# Mutating an antibody Fv against a bacterial COQ10 START domain protein

The starting design was an antibody Fv that sat on a mostly helical patch of its target, a bacterial coenzyme Q-binding protein COQ10 START domain-containing protein.

Target: MSAIPKVGWYTPATPNRSLPTHNAMPNVKTSVWINAPLDKVYAIARDNRSFPEFMEDVDSLEVTSETETTVVSDWVGRVPAFNLKVRWTQEDVWNHDTNTCTFTQVKGDYDKMVGSWQFTAEDDGTRFDSVLDYEYSVPGLGPLVGKVIYGLVVKNMEGVLGAIKKRAETQA

Starting design: VH: QVQLQESGPGLVKPSQTLSLTCSFSGFSLSTDPVAVGWIRQPSGKGLEWLAHIFWDDEKAYNPSLKSRLTISKDTSKNQVSLKITSVTAADTAVYFCAHRDLLLLAIDYWGQGTLVTVSS VL: DIQMTQSTSSLSASVGDRVTITCRASQSTRASVNWYQQKPGKAVKLLIYYTDDLQSGVPSRFSGSGSGTDYTLTISSLQQEDFATYFCQQSSGYLLTFGQGTKLEIK

Predicted structure:
């Protein structure tokens, strides 16, 4: 699954005052340790051209602007369970000094979508931390929609982190 | 591979509580985005959904039967249980355990079912 | 509360026939319809989810279609092993509802 979720979202870390948002507004945190050097993991995570290779649920992704630190892209994701398409424009801002990416919806179908990726050298490998804070609601669909979207977000985040881990650990 | 196996009492007298257990394997009912539930089928009749319990421990019940139903899980034993109080002959049915994949929003695996007869 | 109606309780057809089974929802929904097959002595099997997506391992002669309130399951060329009862189910509900079932009998 993608570093930029098909229908899922990341939240920025708020480590000191984070409350469980599962009741109303999800905050999803995922972490994986990768047996590869930080610069290798970071380069794989930044390679936007390779992301469609492990994004099964993205209908389209189109980069509209790119600089050394900033990528703007247009996304169409799908929630097949409800025959629902989700469209948004996302801005990714990479800080190469701190090895972070912060991303946010600048316009689109989410009520709120912000997140971050942090890469940290740890024990001869790399700790990859992902945080997403999102709000997405569809009027007239009950609490089951929220459970489905939460499950997709979690599965997408675990999938993206796992795919980057696998690539980093198996490629020269 | 997902597997589900129902067990139940076979015969229950009217007014008693019917207890059913579903033993499962091949998925996690604490981390996977799934629900496990119960569907029944009286002889020669259609399918009637009874209840589901989700991985996050939230529960859903058929509203026409809700006052008589209790669903619970024991994830350490990979089991889901259903109790139906105050049974009558109308509760005679084959009872199926069902795995609901929430990404498909479908019951992608069903148990073979267990017959429960309520007889006075 | 969404009810699913299969107005045909039984249907007879011959091997090789094209068969269509219908299902009507009591109101339109954003979510989709699932189809299940039940054979005597076997576990119930998911055939179609999301109205028209084929479950892994299900033969391509099965297909689904529909929108709004009207949904269909089609078997393009009936085989001997397709003798079964077929149920539709509204997929999006917090509560699950099934159609009454259509028994397909092979002549």
């Amino acid at each position: 699954m993608s570093a930029i979720p098909k229908v899922g979202w990341y939240t920025p870390a708020t480590p000191n005052r984070s409350l469980p948002t599962h009741n109303a507004m999800p905050n999803v945190k995922t972490s994986v340790w990768i047996n590869a050097p930080l610069d290798k993991v970071y380069a794989i995570a930044r390679d936007n051209r390779s992301f469609p290779e492990f994004m099964e649920d993205v209908d389209s992704l189109e980069v509209t602007s790119e600089t050394e630190t900033t990528v703007v892209s247009d996304w169409v994701g799908r929630v097949p369970a409800f025959n629902l398409k989700v469209r948004w424009t996302q801005e990714d801002v990479w800080n190469h000094d701190t090895n972070t990416c912060t991303f946010t919806q600048v316009k689109g179908d989410y009520d709120k979508m912000v997140g971050s990726w942090q890469f940290t050298a740890e024990d001869d490998g790399t700790r990859f931390d992902s945080v997403l804070d999102y709000e997405y609601s569809v009027p007239g669909l009950g609490p089951l929609v929220g459970k489905v979207i939460y499950g997709l977000v979690v599965k997408n985040m675990e999938g993206v982190l796992g795919a980057i881990k696998k690539r980093a650990e198996t490629q020269a | 591979q997902v597997q589900l196996q129902e067990s139940g009492p076979g015969l229950v007298k009217p007014s008693q509580t019917l207890s059913l257990t579903c033993s499962f394997s091949g998925f996690s009912l604490s981390t996977d985005p799934v629900a496990v539930g119960w569907i029944r089928q009286p002889s020669g009749k259609g399918l009637e959904w009874l209840a589901h319990i989700f991985w996050d421990d939230e529960k859903a019940y058929n509203p026409s039967l809700k006052s008589r139903l209790t669903i619970s899980k024991d994830t350490s034993k990979n089991q889901v249980s259903l109790k139906i109080t105050s049974v009558t002959a109308a509760d005679t049915a084959v009872y199926f355990c069902a795995h609901r994949d929430l990404l498909l929003l479908a019951i992608d695996y069903w148990g073979q079912g267990t017959l429960v007869t309520v007889s006075s | 509360d969404i009810q699913m109606t299969q107005s045909t309780s039984s249907l007879s057809a011959s091997v090789g026939d094209r068969v269509t089974i219908t299902c009507r929802a009591s109101q339109s929904t954003r979510a989709s319809v699932n189809w299940y097959q039940q054979k005597p002595g076997k576990a119930v099997k998911l055939l179609i989810y999301y109205t028209d997506d084929l479950q892994s391992g299900v033969p391509s002669r099965f297909s689904g279609s529909g929108s709004g309130t009207d949904y269909t399951l089609t078997i393009s060329s009936l085989q001997q092993e397709d003798f079964a009862t077929y149920f539709c189910q509204q997929s999006s509900g917090y509560l699950l509802t099934f159609g009454q079932g259509t028994k397909l009998e092979i002549k």

Numbering is sequential along each chain, and antibody residues are marked VH or VL. The VH loops lay along the target helix from Pro143 to Lys155, surrounding its Lys147 with two aromatic rings and two carboxylates. VL covered the neighbouring target residues Pro80 to Phe82, and VH Leu105 bridged the two patches.

All structures and binding effects here were computed, not measured. Each mutant was made from the best design so far, called the parent sequence.

## VH Asp56→Asn / VH Leu105→Ser / VL Tyr94→Arg

VH Asp56 formed a salt bridge with target Lys147, VH Leu105 touched target Ala81, Phe82, Leu144 and Val148, and VL Tyr94 covered target Pro143 and Leu144. Predicted affinity was far lower, and the mutant could not be placed reliably. Removing a charge pair while putting polar groups against hydrophobic surface probably cost too much.

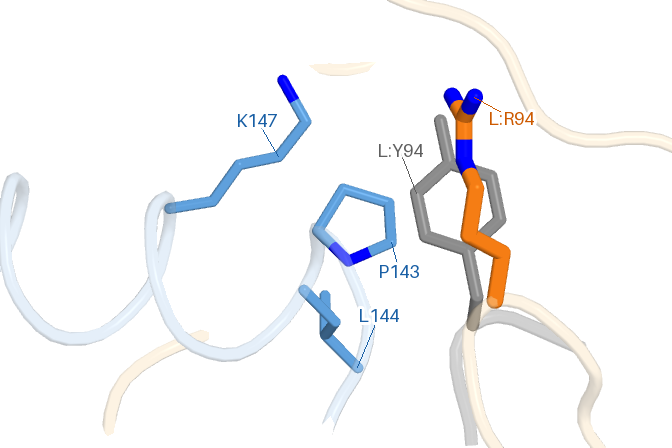
VL Tyr94→Arg overlaid on the parent pose near target Pro143 and Leu144, with the old side chain gray, the new orange and target residues blue. Dashes in these pictures mark polar contacts in a single prediction; a bond that most other predictions lack is treated as absent in the text.

## VH Pro33→Phe / VH Trp55→Asp

VH Pro33 touched only target Gly151, while VH Trp55 lay against target Lys147 and Tyr150. The pair was predicted to improve binding and became the parent sequence. The phenylalanine spanned target Tyr150, Gly151 and Val154, and the aspartate had no lasting partner. The pose shifted, letting VL Ser32 hydrogen-bond to the target backbone at Pro80 and Ala81. Glycine leaves a hollow on a helix that a ring may fill well, though neither mutation was tested alone.

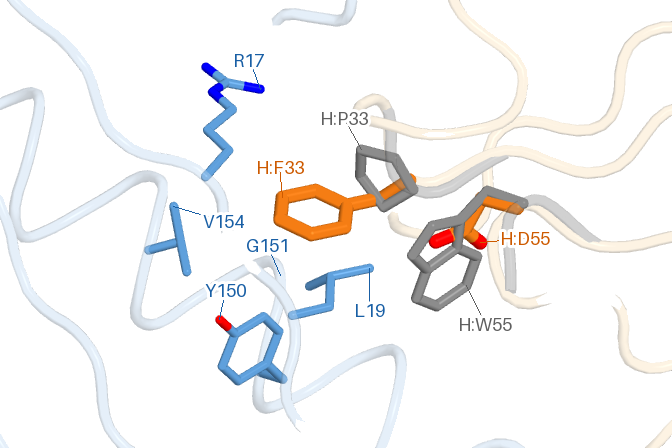
VH Pro33→Phe / VH Trp55→Asp near target Arg17, Tyr150, Gly151 and Val154, with the earlier binder overlaid on the new pose.

## VH Thr31→Ser / VH Asp101→Thr

Neither original residue touched the target consistently. The mutant was a much poorer predicted binder, with no dependable pose. Contacts did not explain this, although VH Asp101 may have helped shape CDR-H3.

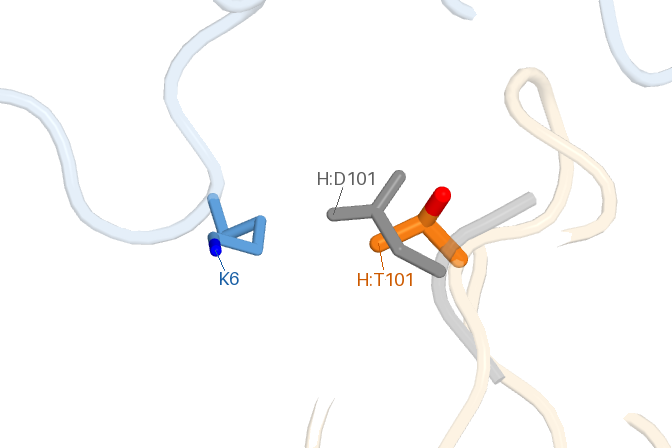
VH Asp101→Thr overlaid on the parent pose near target Lys6.

## VH Phe33→Met / VH Asp55→Glu

VH Phe33 covered target Tyr150, Gly151 and Val154, whereas VH Asp55 had no regular partner. These mutations were predicted to impair binding. The glutamate gained a salt bridge to target Lys147, but the methionine touched only that lysine and Gly151. A third carboxylate on one lysine apparently could not repay the lost ring contacts.

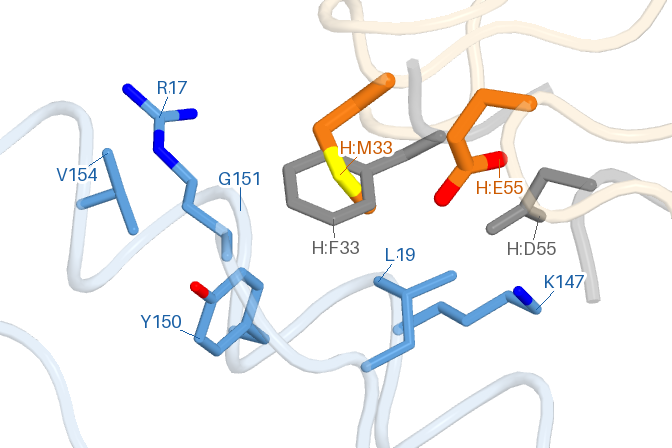
VH Phe33→Met / VH Asp55→Glu beside target Lys147, Tyr150, Gly151 and Val154.

## VH Leu103→Arg / VL Tyr50→Leu

VH Leu103 rested on target Gly151 and Leu152, and VL Tyr50 on target Pro80 and Ala81. By the model, this mutant was far less likely to bind, and its placement was uncertain. Arginine may have suited neither the hydrophobic surface nor nearby target Lys155, while leucine lacked a flat face for the proline.

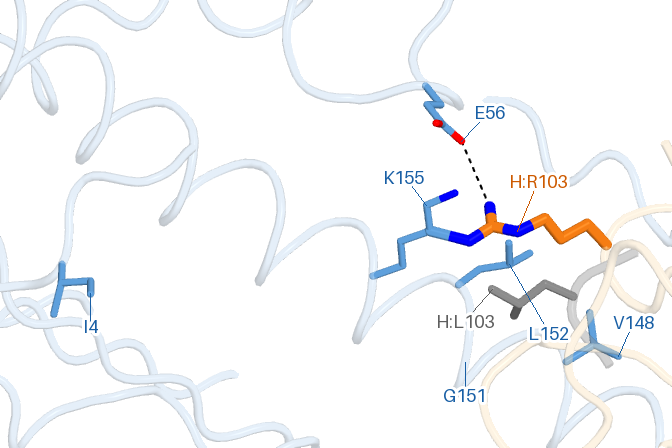
VH Leu103→Arg near target Gly151, Leu152 and Lys155.

## VH Phe33→Asn / VH Asp56→Tyr

VH Phe33 sat over target Gly151 and its neighbours, and VH Asp56 paired with target Lys147. Predicted affinity fell sharply, leaving no trustworthy pose. The likely cause was giving up nonpolar packing and a salt bridge together.

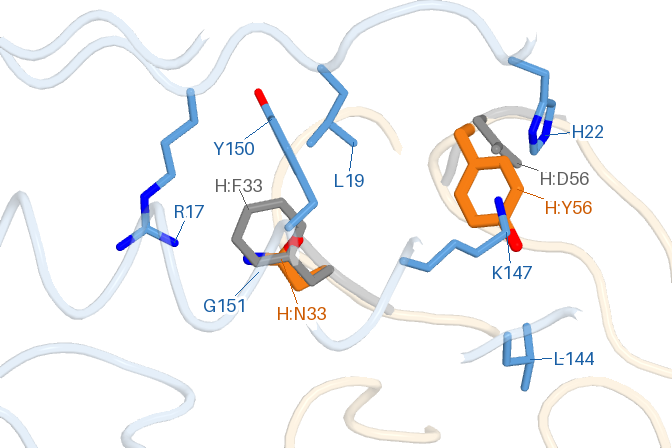
VH Phe33→Asn / VH Asp56→Tyr overlaid on the parent pose near target Lys147, Tyr150 and Gly151.

## VH Asp55→Met / VH Asp101→Trp

Both aspartates lacked persistent target contacts. The mutant was expected to be a much weaker binder, and no clear pose emerged. Lost contacts offered no explanation, but the result again fitted a structural role for VH Asp101.

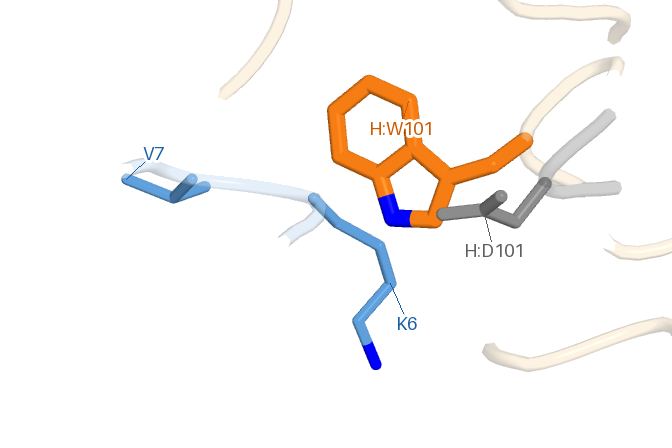
VH Asp101→Trp overlaid on the parent pose near target Lys6 and Val7.

## VH Phe54→Leu / VL Asp53→Ser / VL Tyr94→Ile

VH Phe54 touched target Leu144 and Lys147, VL Tyr94 touched target Pro143 and Leu144, and VL Asp53 had no stable contact. The set was predicted to impair binding severely and gave no reliable complex. Both rings had hydrophobic replacements, so aromatic size and shape may have mattered around target Leu144.

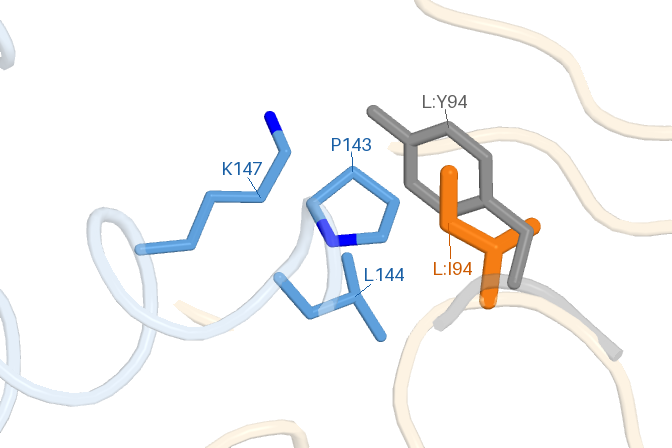
VL Tyr94→Ile overlaid on the parent pose near target Pro143, Leu144 and Lys147.

## VH Asp101→Tyr / VL Arg30→Trp / VL Tyr49→Met

Of these, only VL Arg30 steadily engaged the target, lying against Phe82 and Leu141 and hydrogen-bonding to Asn83. Predicted affinity was much lower, with the pose unresolved. Tryptophan perhaps could not match arginine's flexible reach, though replacing VH Asp101 was equally suspect.

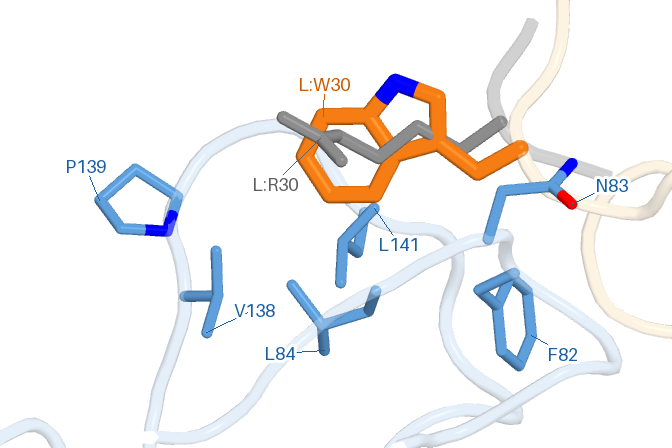
VL Arg30→Trp overlaid on the parent pose near target Phe82, Asn83 and Leu141.

## VH Thr31→Trp / VL Tyr50→Arg

VH Thr31 had no consistent partner, while VL Tyr50 lay against target Pro80 and Ala81. The result was a far poorer predicted binder without a convincing pose. Swapping a ring for a charge on that nonpolar patch plausibly contributed.

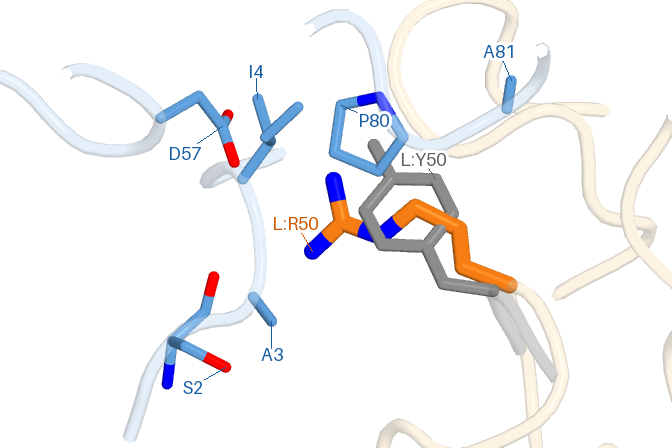
VL Tyr50→Arg overlaid on the parent pose near target Pro80 and Ala81.

## VH Phe33→Val / VL Gln55→His

VH Phe33 reached target Tyr150, Gly151 and Val154, and VL Gln55 made no lasting contact. Predicted affinity was essentially unchanged, so the parent sequence stayed. Valine kept the first two contacts. In a shifted pose, VL Ser32 lost its contacts while VH Leu102 met target Lys147, perhaps offsetting the losses.

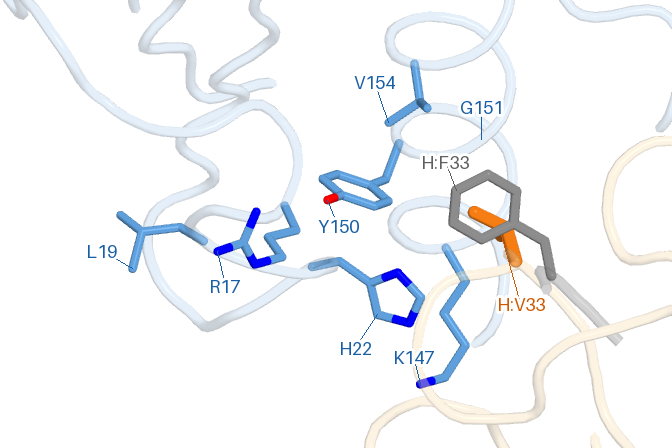
VH Phe33→Val beside target Tyr150, Gly151 and Val154.

## VH Asp55→Trp / VH Leu103→Phe / VL Ser32→Thr

VH Asp55 lacked a steady partner, VH Leu103 touched target Gly151 and Leu152, and VL Ser32 bonded to the backbone of target Pro80 and Ala81. This mutant was expected to be a stronger binder and was carried forward. The restored tryptophan lay against target Arg17 and Lys147, hydrogen-bonding to the arginine's backbone. The phenylalanine added target Lys155, the threonine concentrated its bonds on target Ala81, and VH Leu102 gained target Lys147 and Val148. Broader packing probably helped, but the credit could not be divided.

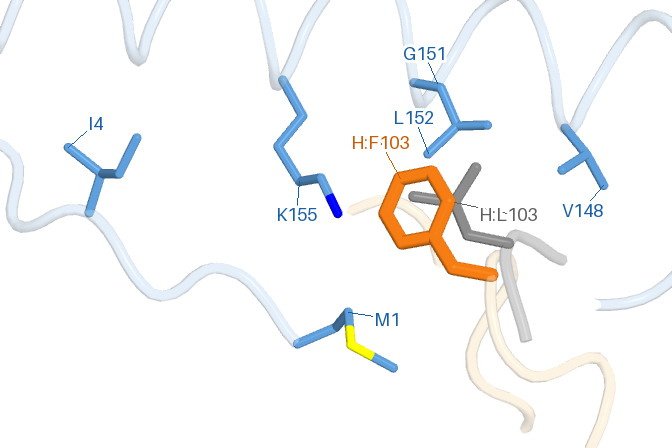
VH Leu103→Phe beside target Gly151, Leu152 and Lys155.

## VH Glu58→Asp / VL Asp53→Lys

VH Glu58 formed a salt bridge with target Lys147, while VL Asp53 had no regular contact. Predicted affinity was higher, making this the parent sequence. The shorter aspartate kept the bridge and also nestled against that lysine, and VL Ser92 met target Phe82. A snugger charge pair may explain the gain, although VL Lys53, still without a partner, could have acted indirectly.

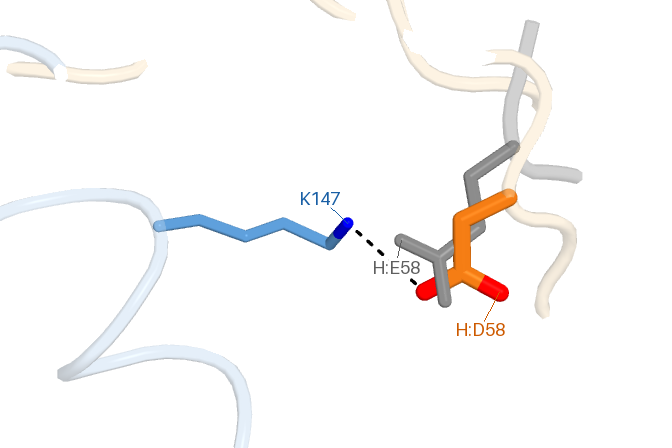
VH Glu58→Asp beside target Lys147.

## VH Asp57→Phe / VL Thr32→Leu

VH Asp57 made no persistent contact, whereas VL Thr32 hydrogen-bonded twice to target Ala81. By the model, the mutant was less likely to bind. Leucine touched target Ala81 and Phe82 but made neither bond. VL Tyr50 gained a bond to the target Ala81 backbone, while VL Ser92 lost target Phe82. A small hydroxyl side chain seemed to suit this exposed backbone better.

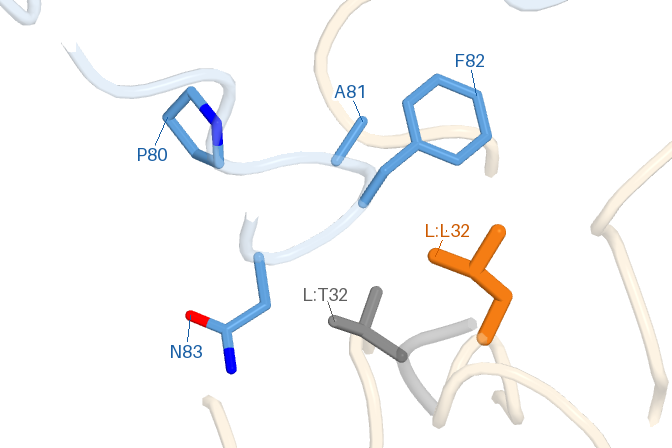
VL Thr32→Leu beside target Ala81 and Phe82.

## VH Phe33→Leu / VH Leu102→Glu

VH Phe33 covered the surface around target Gly151, and VH Leu102 leaned on target Lys147 and Val148. The pair was predicted to impair binding greatly, and no pose was credible. Despite the nearby lysine, burying a carboxylate against valine was probably costly, and losing the ring may have contributed.

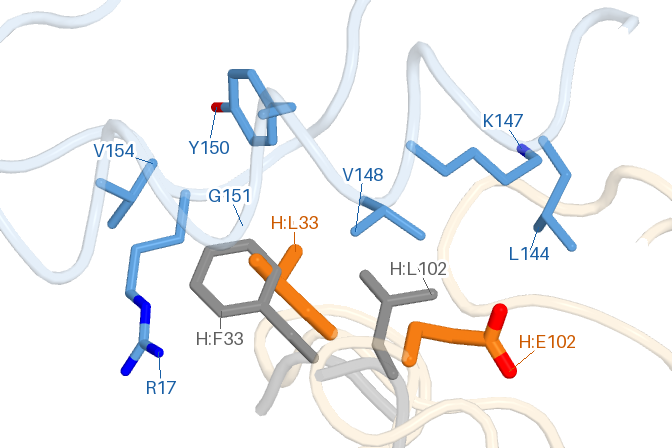
VH Phe33→Leu / VH Leu102→Glu near target Lys147, Val148, Tyr150 and Gly151.

## VH Phe54→Ile / VL Tyr50→Ser

VH Phe54 contacted target Leu144 and Lys147, and VL Tyr50 covered target Pro80 and Ala81. The mutant was a poorer predicted binder. Isoleucine kept only the lysine contact, and serine merely grazed its patch. VH Trp55 and VH Leu102 also lost packing against the helix, suggesting that the rings had helped seat other residues.

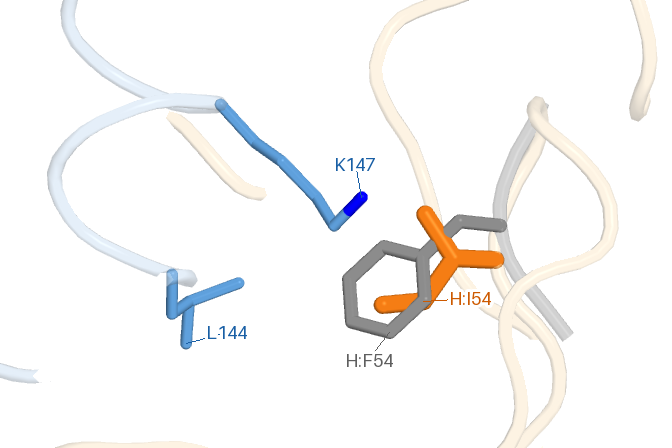
VH Phe54→Ile beside target Leu144 and Lys147.

## The resulting design

Best design overall: VH: QVQLQESGPGLVKPSQTLSLTCSFSGFSLSTDFVAVGWIRQPSGKGLEWLAHIFWDDDKAYNPSLKSRLTISKDTSKNQVSLKITSVTAADTAVYFCAHRDLFLLAIDYWGQGTLVTVSS VL: DIQMTQSTSSLSASVGDRVTITCRASQSTRATVNWYQQKPGKAVKLLIYYTDKLQSGVPSRFSGSGSGTDYTLTISSLQQEDFATYFCQQSSGYLLTFGQGTKLEIK

It carried VH Pro33→Phe / VH Glu58→Asp / VH Leu103→Phe / VL Ser32→Thr / VL Asp53→Lys, with VH Trp55 restored. It was a far better predicted binder than the start, with moderate confidence in the modelled interface.

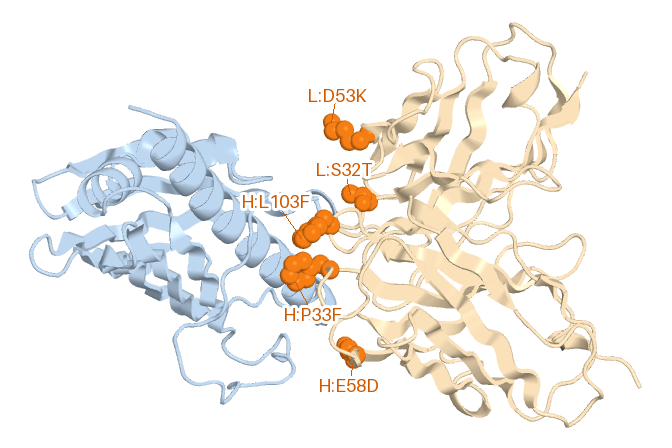
The final complex, with the target pale blue, the binder pale orange and side chains that differ from the start as orange spheres.

## What this target wants from a binder

The predictions favored enclosing target Lys147, with aspartates at VH 56 and 58 for its charge and VH Phe54, Trp55 and Leu102 for nonpolar packing. Around target Gly151 they favored phenylalanines at VH 33 and 103, although valine at VH 33 was tolerated in one mutant. VH Leu105 supplied a hydrophobic link between the patches.

In VL, the favored design placed Tyr50 and Tyr94 against target prolines, while Thr32 and Arg30 hydrogen-bonded to the target at Ala81 and Asn83.

The predictions disfavored mutants that put charges on hydrophobic contacts, removed the rings at VH 54, VL 50 or VL 94, or replaced VH Asp56 or even VH Asp101, which had no steady partner. Because mutations always came in groups, each single-position preference remains an inference.